# Designing an antibody Fv against an excisionase-family DNA-binding domain

This site poses a mixed chemical problem. Much of the surface is a greasy patch of leucine, isoleucine, valine and alanine side chains, which rewards close nonpolar packing. Acidic residues sit among and beside them, and a nearby loop exposes backbone groups that want hydrogen-bonding partners. A binder has to fill the greasy part without leaving the polar groups unanswered.

The target is a DNA binding domain-containing protein of the excisionase family from Pseudomonas abietaniphila. The binder is an antibody Fv, a VH and a VL domain. Everything below, structures and outcomes alike, was computed from predicted models and scored at the interface, not measured. Residues are numbered sequentially along each chain.

Target sequence: MSQPQPVTPLALGIDDAATAIGVARSALYAIVARGEIESFKLGKRRLILVKNLDAYINRVAKEGAR

Starting Fv: VH: QVQLQESGPGLVKPSETLSLTCTVSGGSISSSRVSWGWIRQPPGKGLEWIGSIVPSAYAIYNPSLKSRVTISVDTSKNQFSLKMNSMTAADTAVYYCARQVGVYDDDDDDSSQQRFDYWGQGTLVTVSS VL: QSALTQPPSVSGAPGQRVAISCTGSSAKIGAGDLVHWYQQLPRTAPKLLIYGNNKRPSGVPDRFSGSQSGTSASLVITGLQPEDEADYFCQSRVFRDIRNVFGTGTKVTVL

In silico complex, binder last:
Amino acid sequence: MSQPQPVTPLALGIDDAATAIGVARSALYAIVARGEIESFKLGKRRLILVKNLDAYINRVAKEGAR
Amino acid sequence: QVQLQESGPGLVKPSETLSLTCTVSGGSISSSRVSWGWIRQPPGKGLEWIGSIVPSAYAIYNPSLKSRVTISVDTSKNQFSLKMNSMTAADTAVYYCARQVGVYDDDDDDSSQQRFDYWGQGTLVTVSS
Amino acid sequence: QSALTQPPSVSGAPGQRVAISCTGSSAKIGAGDLVHWYQQLPRTAPKLLIYGNNKRPSGVPDRFSGSQSGTSASLVITGLQPEDEADYFCQSRVFRDIRNVFGTGTKVTVL
Repeated sequence: MSQPQPVTPLALGIDDAATAIGVARSALYAIVARGEIESFKLGKRRLILVKNLDAYINRVAKEGAR
Repeated sequence: QVQLQESGPGLVKPSETLSLTCTVSGGSISSSRVSWGWIRQPPGKGLEWIGSIVPSAYAIYNPSLKSRVTISVDTSKNQFSLKMNSMTAADTAVYYCARQVGVYDDDDDDSSQQRFDYWGQGTLVTVSS
Repeated sequence: QSALTQPPSVSGAPGQRVAISCTGSSAKIGAGDLVHWYQQLPRTAPKLLIYGNNKRPSGVPDRFSGSQSGTSASLVITGLQPEDEADYFCQSRVFRDIRNVFGTGTKVTVL
């Protein structure tokens, strides 16, 4: 009997997103407020799509490399 | 307090996949504001960060390794894992798992960098035919 | 991904002062970002020694100190002791960049 495959989430909560990019929670809200990462609400939870977090990371890495 | 322990094979054949697991004890892998990382060290050489993962399974990777590395987490077992495809002799190294501390709002500097505060003992992986 | 540059080795007699530099490959990587330092005794895992440029975890003697200026960070050991013979690595996580960079490592030899 095989175990279910873990499903990669489509979105992260704010705490995990902030941890992933190495900033405080308040700094992530500022990044979102500047429009650098899009967020959305699902019920009362604020989430960030994985694809948007990936795009932010790739943009920041490209800017740092120049 | 928090303890990490690597497990997996010490010998891998060229072109095959390395699979390692890190078991966390004395704390929860789902703790907020931490991430879980893999770091390796070829014999006699320096440390290379492979990647890190947060409890919701979002992973970030060293760009030089990204094409052949997958990091995963199993919160029910309090474990996270590394798979590295297409192993070569250059991948012979001690592999460490480590906890990376995040940033708290009540710190005096919101530009804080994440440090690795707990490390496993390391496991030597040799790539040989 | 670029490494932080450290001297390969430094040496000193017991009681002397040694300093280890850690220099970024660009001003952004080394400037404004916090630097952490790790001590690795022979055949052991690295151990956090200094974090946030200059803070010592509990249990680390005050003869170890860190600083950061411009694109460079420094670890200083005063009152060098035989047990300080180890490899030392800096690490930074660039502000707004989630990727970790370790230094090339410095072997400290006690004469």

In the starting model, VH supplied most of the contacts. Val54, Ser56 and Tyr58 of CDR-H2 lay along target residues Leu12, Asp16, Thr19 and Ala20, with Tyr58 reaching on to Val50, Leu53, Asp54 and Ile57. In CDR-H3, Val103 met Val23 and Ala24, while Asp105 hydrogen-bonded to Ser26. From CDR-L3 of VL, Arg96 packed against Val60, and Ile98 against Ile21 and Ile57.

## 1. VH Tyr58Phe/Gln114His with VL Arg93Gly

The first design changed three residues. VH Tyr58, in CDR-H2, packed against target Leu12, Ala20, Val50, Leu53, Asp54 and Ile57 and hydrogen-bonded to Asp54. VH Gln114 in CDR-H3 made slight contact with Gly22, and VL Arg93 in CDR-L3 lay at the edge of Ala20, Ile21 and Gly22.

Together the substitutions were predicted to be harmful, so the starting Fv remained the current lead. The variant could not be placed reliably, leaving its new contacts unknown. Phenylalanine keeps the aromatic ring but lacks the hydroxyl, so a lost hydrogen bond to Asp54 may have contributed; the other two changes could also have mattered.

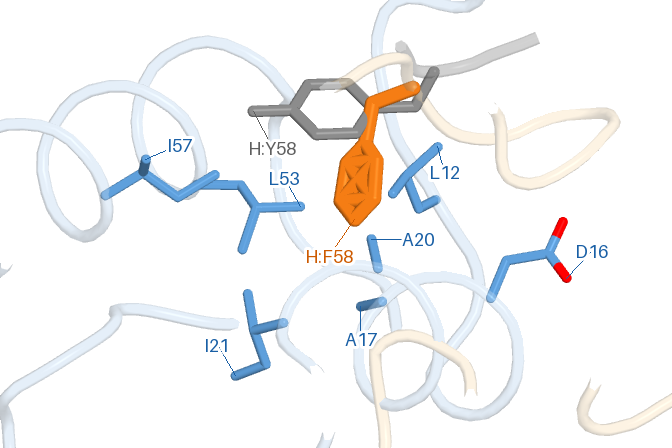
VH Tyr58Phe laid onto the earlier design's pose, with the old side chain in gray, the new one in orange and target residues including Leu12, Ala20, Leu53 and Ile57 in blue. These views use one predicted model apiece and draw its polar contacts as dashes; a bond that most other predictions lack is treated as absent in the text.

## 2. VH Val54Ile/Ser56Met/Ala57Gly

All three substitutions fell in CDR-H2. Val54 packed on target Asp16, Thr19 and Ala20. Ser56 packed on Asp16 and hydrogen-bonded to it through both backbone and side chain. Ala57 only grazed Pro9.

This design was predicted to be helpful, and all three changes were carried forward. Ile54 kept its earlier contacts and added Leu12. Met56 gave up the hydrogen bonds to Asp16 but packed on both Asp16 and Leu12, while Gly57 lay lightly against Val7, Thr8 and Pro9. Elsewhere, VH Ser72 came into contact with Pro6. The likely gain was extra nonpolar contact with Leu12, though the trio does not show which member mattered most.

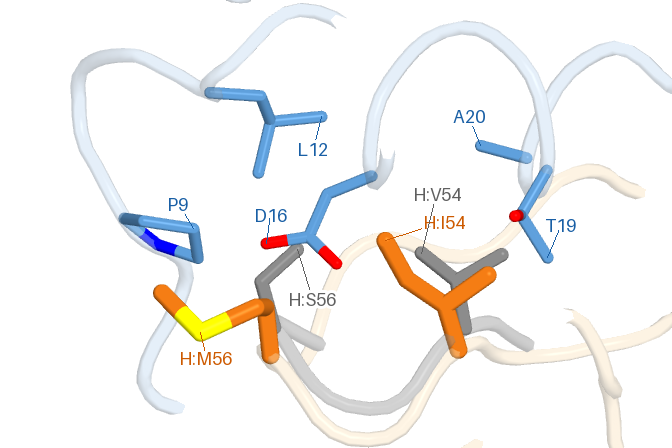
VH Val54Ile and Ser56Met beside target residues Pro9, Leu12, Asp16, Thr19 and Ala20.

## 3. VH Gly57Val

This design tested one position alone. Gly57 of CDR-H2 made light contact with Val7, Thr8 and Pro9 of the target, and valine put a branched side chain in its place.

The substitution was predicted to be very harmful, and Gly57 stayed. No trustworthy placement emerged for Val57. Since the starting Fv carried the small alanine here, the probable difficulty was valine's greater bulk.

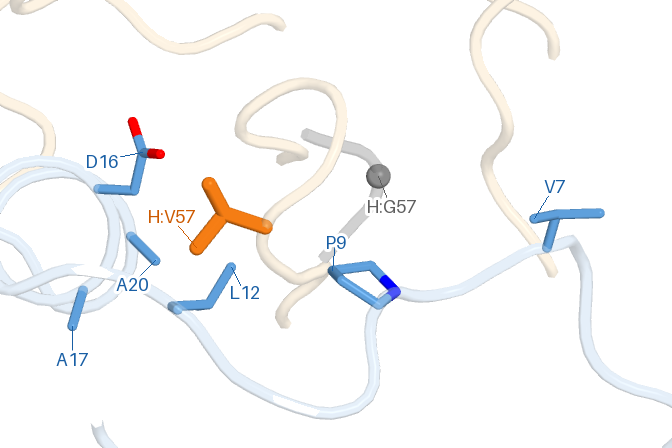
VH Gly57Val laid onto the earlier design's pose, near target residues Val7, Pro9, Leu12 and Asp16.

## 4. VH Met56Asn/Tyr58His

Two neighbors in CDR-H2 changed together. Met56 packed on target Leu12 and Asp16. Tyr58 still spanned Leu12, Ala20, Val50, Leu53, Asp54 and Ile57, with its hydrogen bond to Asp54.

A large loss followed: the pair was predicted to be strongly harmful, and neither change was kept. The model gave no dependable view of the new contacts. Both replacements are more polar than the residues they displaced, which probably suited the nonpolar surroundings poorly, but the two effects cannot be separated.

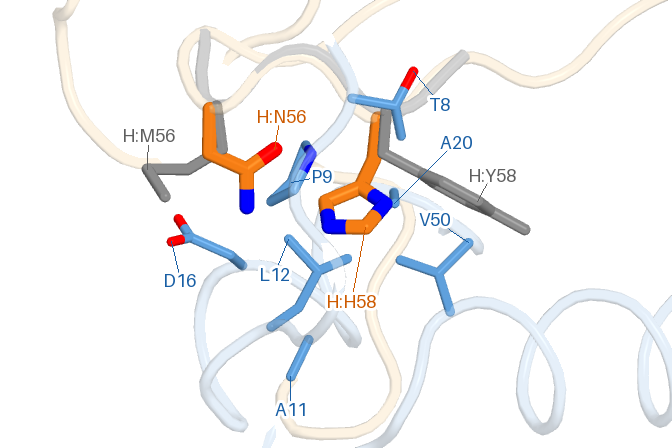
VH Met56Asn and Tyr58His laid onto the earlier design's pose, near target residues Leu12, Asp16, Ala20 and Val50.

## 5. VH Ser35Lys with VL Arg93Phe

Here one substitution fell in each chain. VH Ser35, in CDR-H1, just reached target Thr19. VL Arg93, in CDR-L3, used its side chain to hydrogen-bond to the backbone of Ile21 and Gly22.

The pair was predicted to be helpful, and both residues joined the current lead. Lys35 packed on Thr19 and Ala20, and its side chain hydrogen-bonded to the backbone of Ala20. Phe93 exchanged arginine's hydrogen bonds for packing on Gly22. VH Ile60 also gained contact with Ile57, and VL Ile98 with Tyr56. Lysine's longer, polar-tipped side chain offers a plausible reason for part of the gain, but the design does not divide the credit.

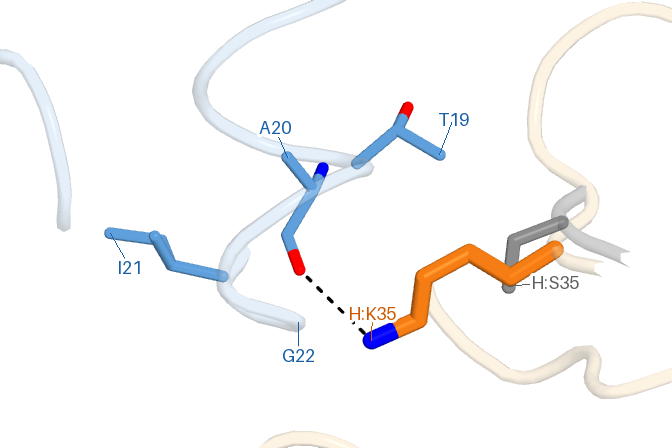
VH Ser35Lys beside target residues Thr19, Ala20, Ile21 and Gly22.

## 6. VH Ile54Pro/Ser112Ala with VL Ile98Thr

This design touched three established contacts. VH Ile54 in CDR-H2 packed on target Leu12, Asp16, Thr19 and Ala20. The side chain of VH Ser112 in CDR-H3 hydrogen-bonded to the backbone of Gly22. VL Ile98 in CDR-L3 packed on Ile21, Tyr56 and Val60.

Far from improving the lead, the combination was predicted to be severely harmful, and it was dropped. Its pose was too uncertain to read. The changes removed nonpolar bulk at positions 54 and 98 and a hydrogen-bonding group at 112; any of these losses could have contributed.

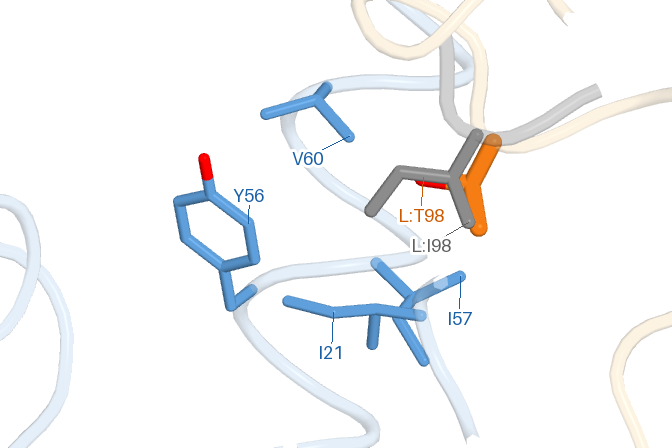
VL Ile98Thr laid onto the earlier design's pose, near target residues Ile21, Tyr56, Ile57 and Val60.

## 7. VH Arg33Tyr/Tyr58Asn with VL Arg96Tyr

VH Arg33, in CDR-H1, made only light contact with target Thr19, and VL Arg96, in CDR-L3, was similarly marginal against Val60. VH Tyr58 had much more at stake, with its broad packing from Leu12 to Ile57 and its hydrogen bond to Asp54.

The lead was unchanged after this design, which was predicted to be highly harmful. Again, the new side chains could not be located with confidence. Asparagine is smaller than tyrosine and has no aromatic ring, so lost packing at position 58 is a reasonable suspect, though not an isolated one.

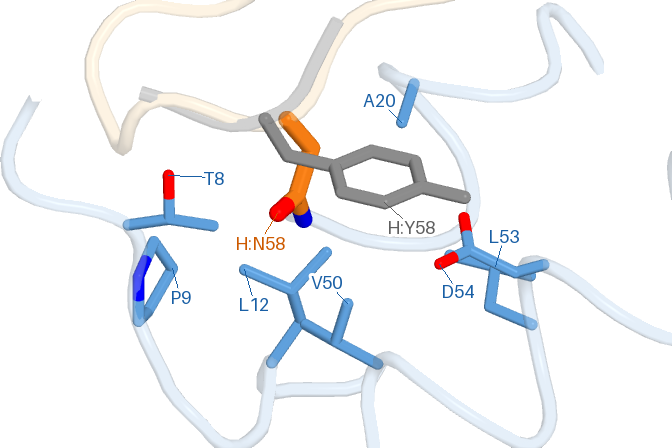
VH Tyr58Asn laid onto the earlier design's pose, near target residues Leu12, Ala20, Val50, Leu53 and Asp54.

## 8. VH Tyr58Phe with VL Ile98Ala

Tyr58Phe returned, this time with a different partner. VH Tyr58 held the same contacts as before, including the hydrogen bond to Asp54. VL Ile98 packed on target Ile21, Tyr56 and Val60.

A marked setback was predicted, with the pair harmful enough to be rejected clearly. The resulting interface could not be resolved. Phenylalanine lacks tyrosine's hydroxyl and alanine is much smaller than isoleucine, so lost polar and nonpolar contacts may both have played a part.

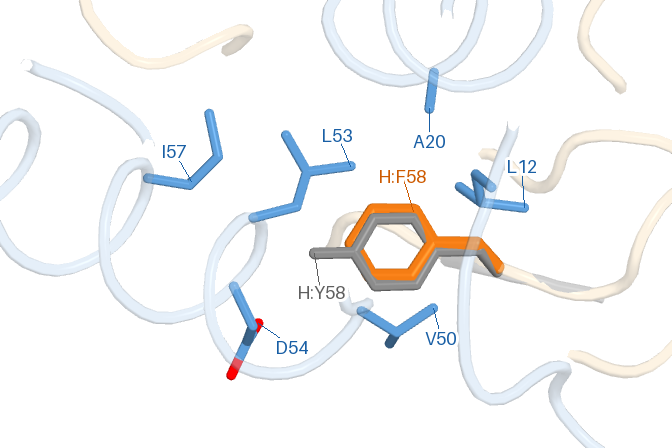
VH Tyr58Phe beside target residues Leu12, Ala20, Val50, Leu53, Asp54 and Ile57.

## 9. VH Asp109Ser with VL Asp97Pro

Both substitutions removed an aspartate. VH Asp109, in CDR-H3, had no lasting contact with the target. VL Asp97, in CDR-L3, packed on Gly64.

Together they were predicted to be helpful, and both were carried forward. Ser109 came just within reach of Ala24, and Pro97 packed on Ala61 instead of Gly64. The surroundings shifted too: the side chain of VH Lys35 hydrogen-bonded to the backbone of Thr19, and VL Phe95 gained Ile21 and Tyr56. In exchange, VH Lys66 lost a hydrogen bond to Asn58, and VL Ile98 lost Tyr56 and Val60. Nonpolar proline probably suited Ala61, but the pair leaves its share of the gain open.

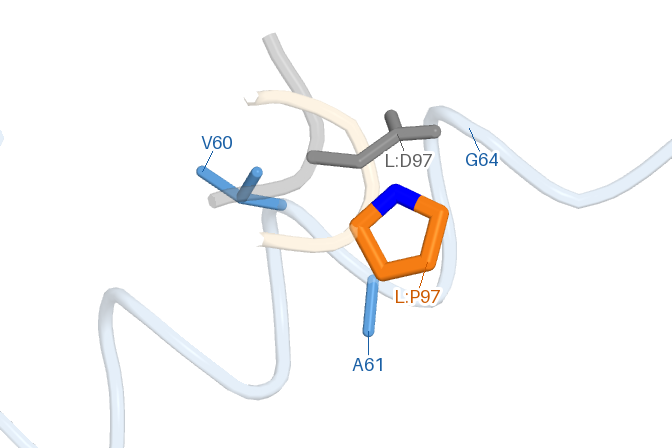
VL Asp97Pro beside target residues Val60, Ala61 and Gly64.

## 10. VH Tyr58Trp/Ile60Met with VL Ile98Thr

VH Tyr58 again contributed its wide packing and its hydrogen bond to Asp54. Nearby in CDR-H2, VH Ile60 packed on target Ile57, while VL Ile98 packed on Ile21 and Ile57.

The prediction was sharply unfavorable: this trio was harmful, and none of it entered the lead. Its contacts remained unclear. Tryptophan is aromatic but larger than tyrosine, so it may have fitted poorly; threonine's greater polarity at VL position 98 is another possible cause.

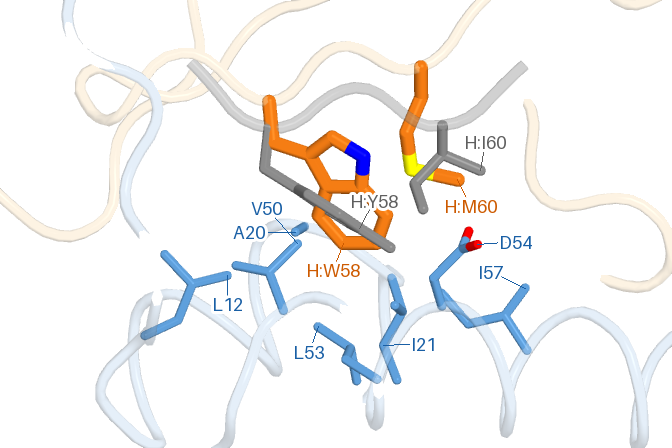
VH Tyr58Trp and Ile60Met beside target residues Leu12, Ala20, Val50, Leu53, Asp54 and Ile57.

## 11. VH Arg115Lys

This was a single, charge-conserving substitution near the end of CDR-H3. Arg115 made no steady contact with the target.

Even so, it was predicted to be helpful, and Lys115 became part of the current lead. Lysine made no steady contact either. Elsewhere, VH Val103 gained Ala24 but lost Gly22, Gln114 lost its packing on Gly22, and Lys35 lost its hydrogen bond to the backbone of Ala20. These contacts do not explain the improvement.

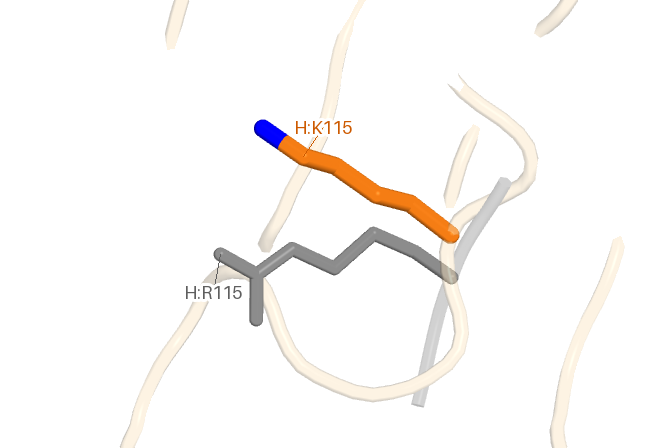
VH Arg115Lys, with no target residue close enough to be drawn.

## 12. VH Gln114Thr with VL Pro97Met

VH Gln114, in CDR-H3, lightly touched target Gly22. VL Pro97, in CDR-L3, packed on Ala61.

The pair was predicted to be harmful, so glutamine and proline stayed. Thr114 kept the slight contact with Gly22, while Met97 moved from Ala61 to Gly64. Hydrogen bonds appeared from VH Lys35 to the backbone of Ala20, from VH Lys66 to Asn58 and from VH Asp105 to the backbone of Ser26. Against these, VH Asp106 lost its hydrogen bond to the backbone of Ser26, VL Phe95 lost Tyr56, and VL Arg96 lost Val60. The reduced VL packing may have outweighed the new hydrogen bonds.

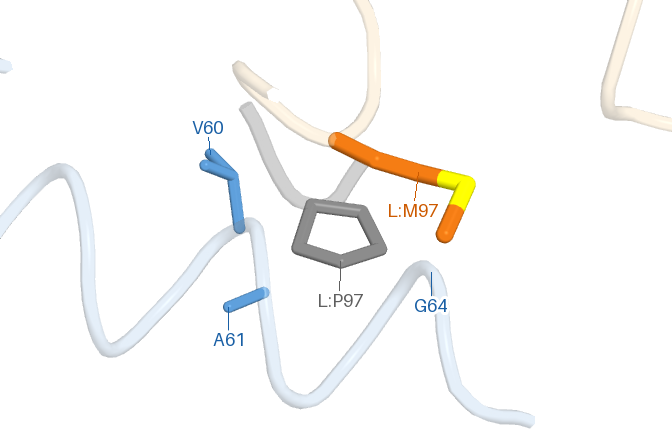
VL Pro97Met beside target residues Val60, Ala61 and Gly64.

## 13. VH Tyr58Val

Position 58 was now changed alone. Tyr58 packed on target Leu12, Ala20, Val50, Leu53, Asp54 and Ile57, and hydrogen-bonded to Asp54.

Valine was predicted to be very harmful here, and tyrosine was retained. Val58 kept only the packing on Leu12 and Val50. Its smaller, nonpolar side chain most likely could not replace the tyrosine's reach or its hydrogen bond.

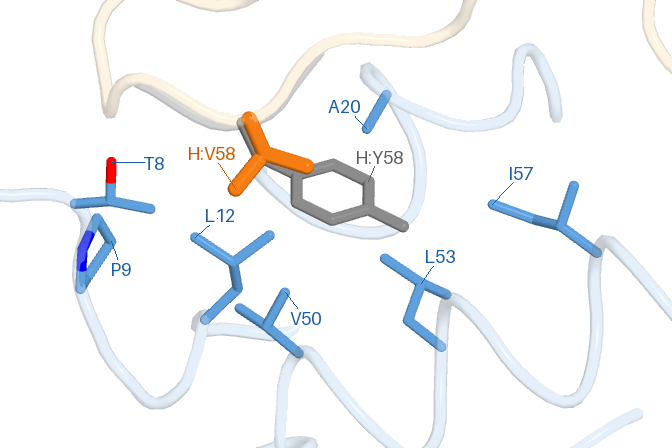
VH Tyr58Val beside target residues Leu12, Ala20, Val50, Leu53 and Ile57.

## 14. VH Arg33Lys/Ile54Leu/Asp107Glu

These three conservative substitutions all lay in VH. Arg33 in CDR-H1 was marginal against target Thr19. Ile54 in CDR-H2 packed on Leu12, Asp16, Thr19 and Ala20, and Asp107 in CDR-H3 skimmed Ala24.

Modest chemistry did not mean a modest outcome: the design was predicted to be very harmful, and the lead stood. The binder's pose shifted. Lys33 kept its slight contact, Leu54 lost Leu12, and Glu107 lost Ala24. VL Phe93 gained Ile21, but VH Asp106 lost its hydrogen bond to the backbone of Ser26. The different shape of leucine may have mattered, although the contacts do not single out a cause.

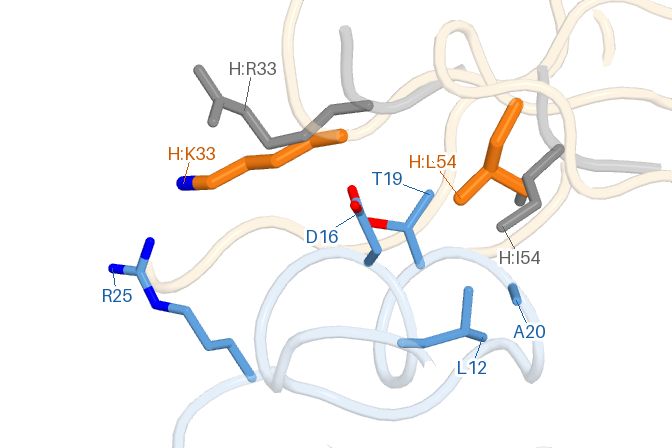
VH Ile54Leu and Arg33Lys beside target residues Leu12, Asp16, Thr19, Ala20 and Arg25.

## 15. VH Lys35Gln with VL Lys28Asp

VH Lys35, in CDR-H1, packed on target Thr19. VL Lys28, in CDR-L1, had no steady target contact.

The two substitutions were predicted to be severely harmful, and both lysines stayed. Gln35 still packed on Thr19 and even formed a side-chain hydrogen bond to its backbone, while Asp28 remained out of contact. VH Asp106 lost its hydrogen bond to the backbone of Ser26. These modest differences do not account for so large a loss; the removal of positive charge is one possibility.

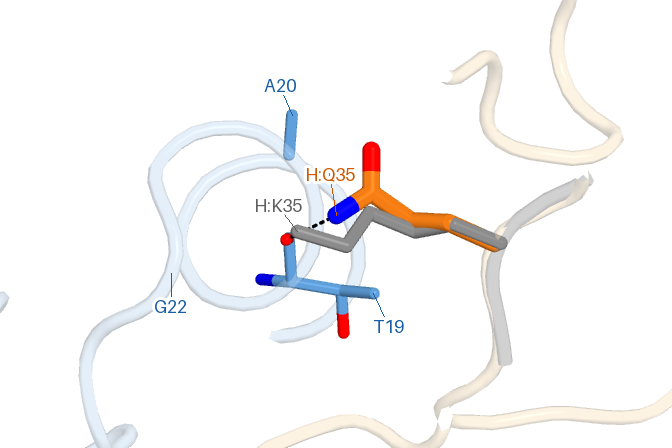
VH Lys35Gln beside target residues Thr19, Ala20 and Gly22.

## The overall best design

The best design was the one completed by VH Arg115Lys. It was predicted to be far better than the starting Fv, with a confidently modelled interface. It combined VH Ser35Lys, Val54Ile, Ser56Met, Ala57Gly, Asp109Ser and Arg115Lys with VL Arg93Phe and Asp97Pro.

Final Fv: VH: QVQLQESGPGLVKPSETLSLTCTVSGGSISSSRVKWGWIRQPPGKGLEWIGSIIPMGYAIYNPSLKSRVTISVDTSKNQFSLKMNSMTAADTAVYYCARQVGVYDDDDSDSSQQKFDYWGQGTLVTVSS VL: QSALTQPPSVSGAPGQRVAISCTGSSAKIGAGDLVHWYQQLPRTAPKLLIYGNNKRPSGVPDRFSGSQSGTSASLVITGLQPEDEADYFCQSFVFRPIRNVFGTGTKVTVL

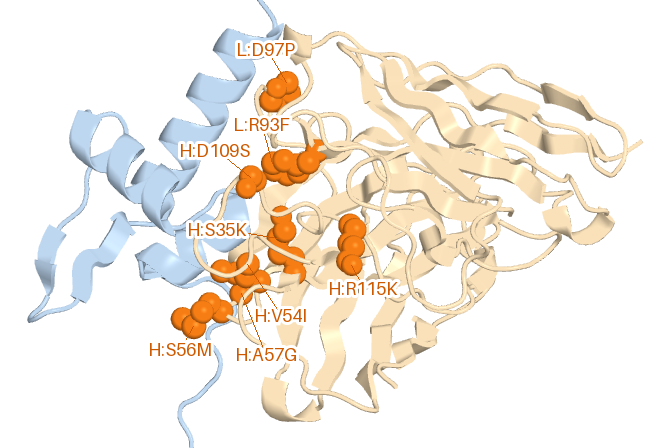
The whole final complex, with the target in pale blue, the binder in pale orange and the side chains that differ from the start as orange spheres.

## What this target wants from a binder

The predictions favored a nonpolar CDR-H2 surface with a polar group in the right place. VH Tyr58 was its clearest anchor, joining broad packing to a hydrogen bond with target Asp54. Valine failed there on its own, and phenylalanine, histidine, asparagine and tryptophan all failed in combinations. Ile54 and Met56 appeared to suit the area around Leu12 and Asp16, though they arrived together; proline or leucine at 54 and asparagine at 56 came only in losing groups. Position 57 favored a small residue, and valine was best avoided.

In CDR-H1, Lys35 was the favored choice beside Thr19 and Ala20, with the caveat that it was always tested alongside another change. In CDR-H3, Val103 met Val23 and Ala24, while Asp106 hydrogen-bonded to the backbone of Arg25 and Ser26, contacts worth preserving. Lys115 helped without a visible contact-based reason.

From VL, the predictions favored nonpolar CDR-L3 residues: Phe93 against Gly22, Phe95 against Val23, Tyr56 and Val60, Pro97 against Ala61, and Ile98 against Ile21 and Ile57. Threonine or alanine at 98 appeared only in losing combinations, so caution there is sensible but not proven. Arg96 added a salt bridge to Glu63 as well as packing on Val60. Overall, the predictions favored keeping the greasy contacts well filled, giving Asp54 and Glu63 suitable partners, and avoiding bulk at VH position 57.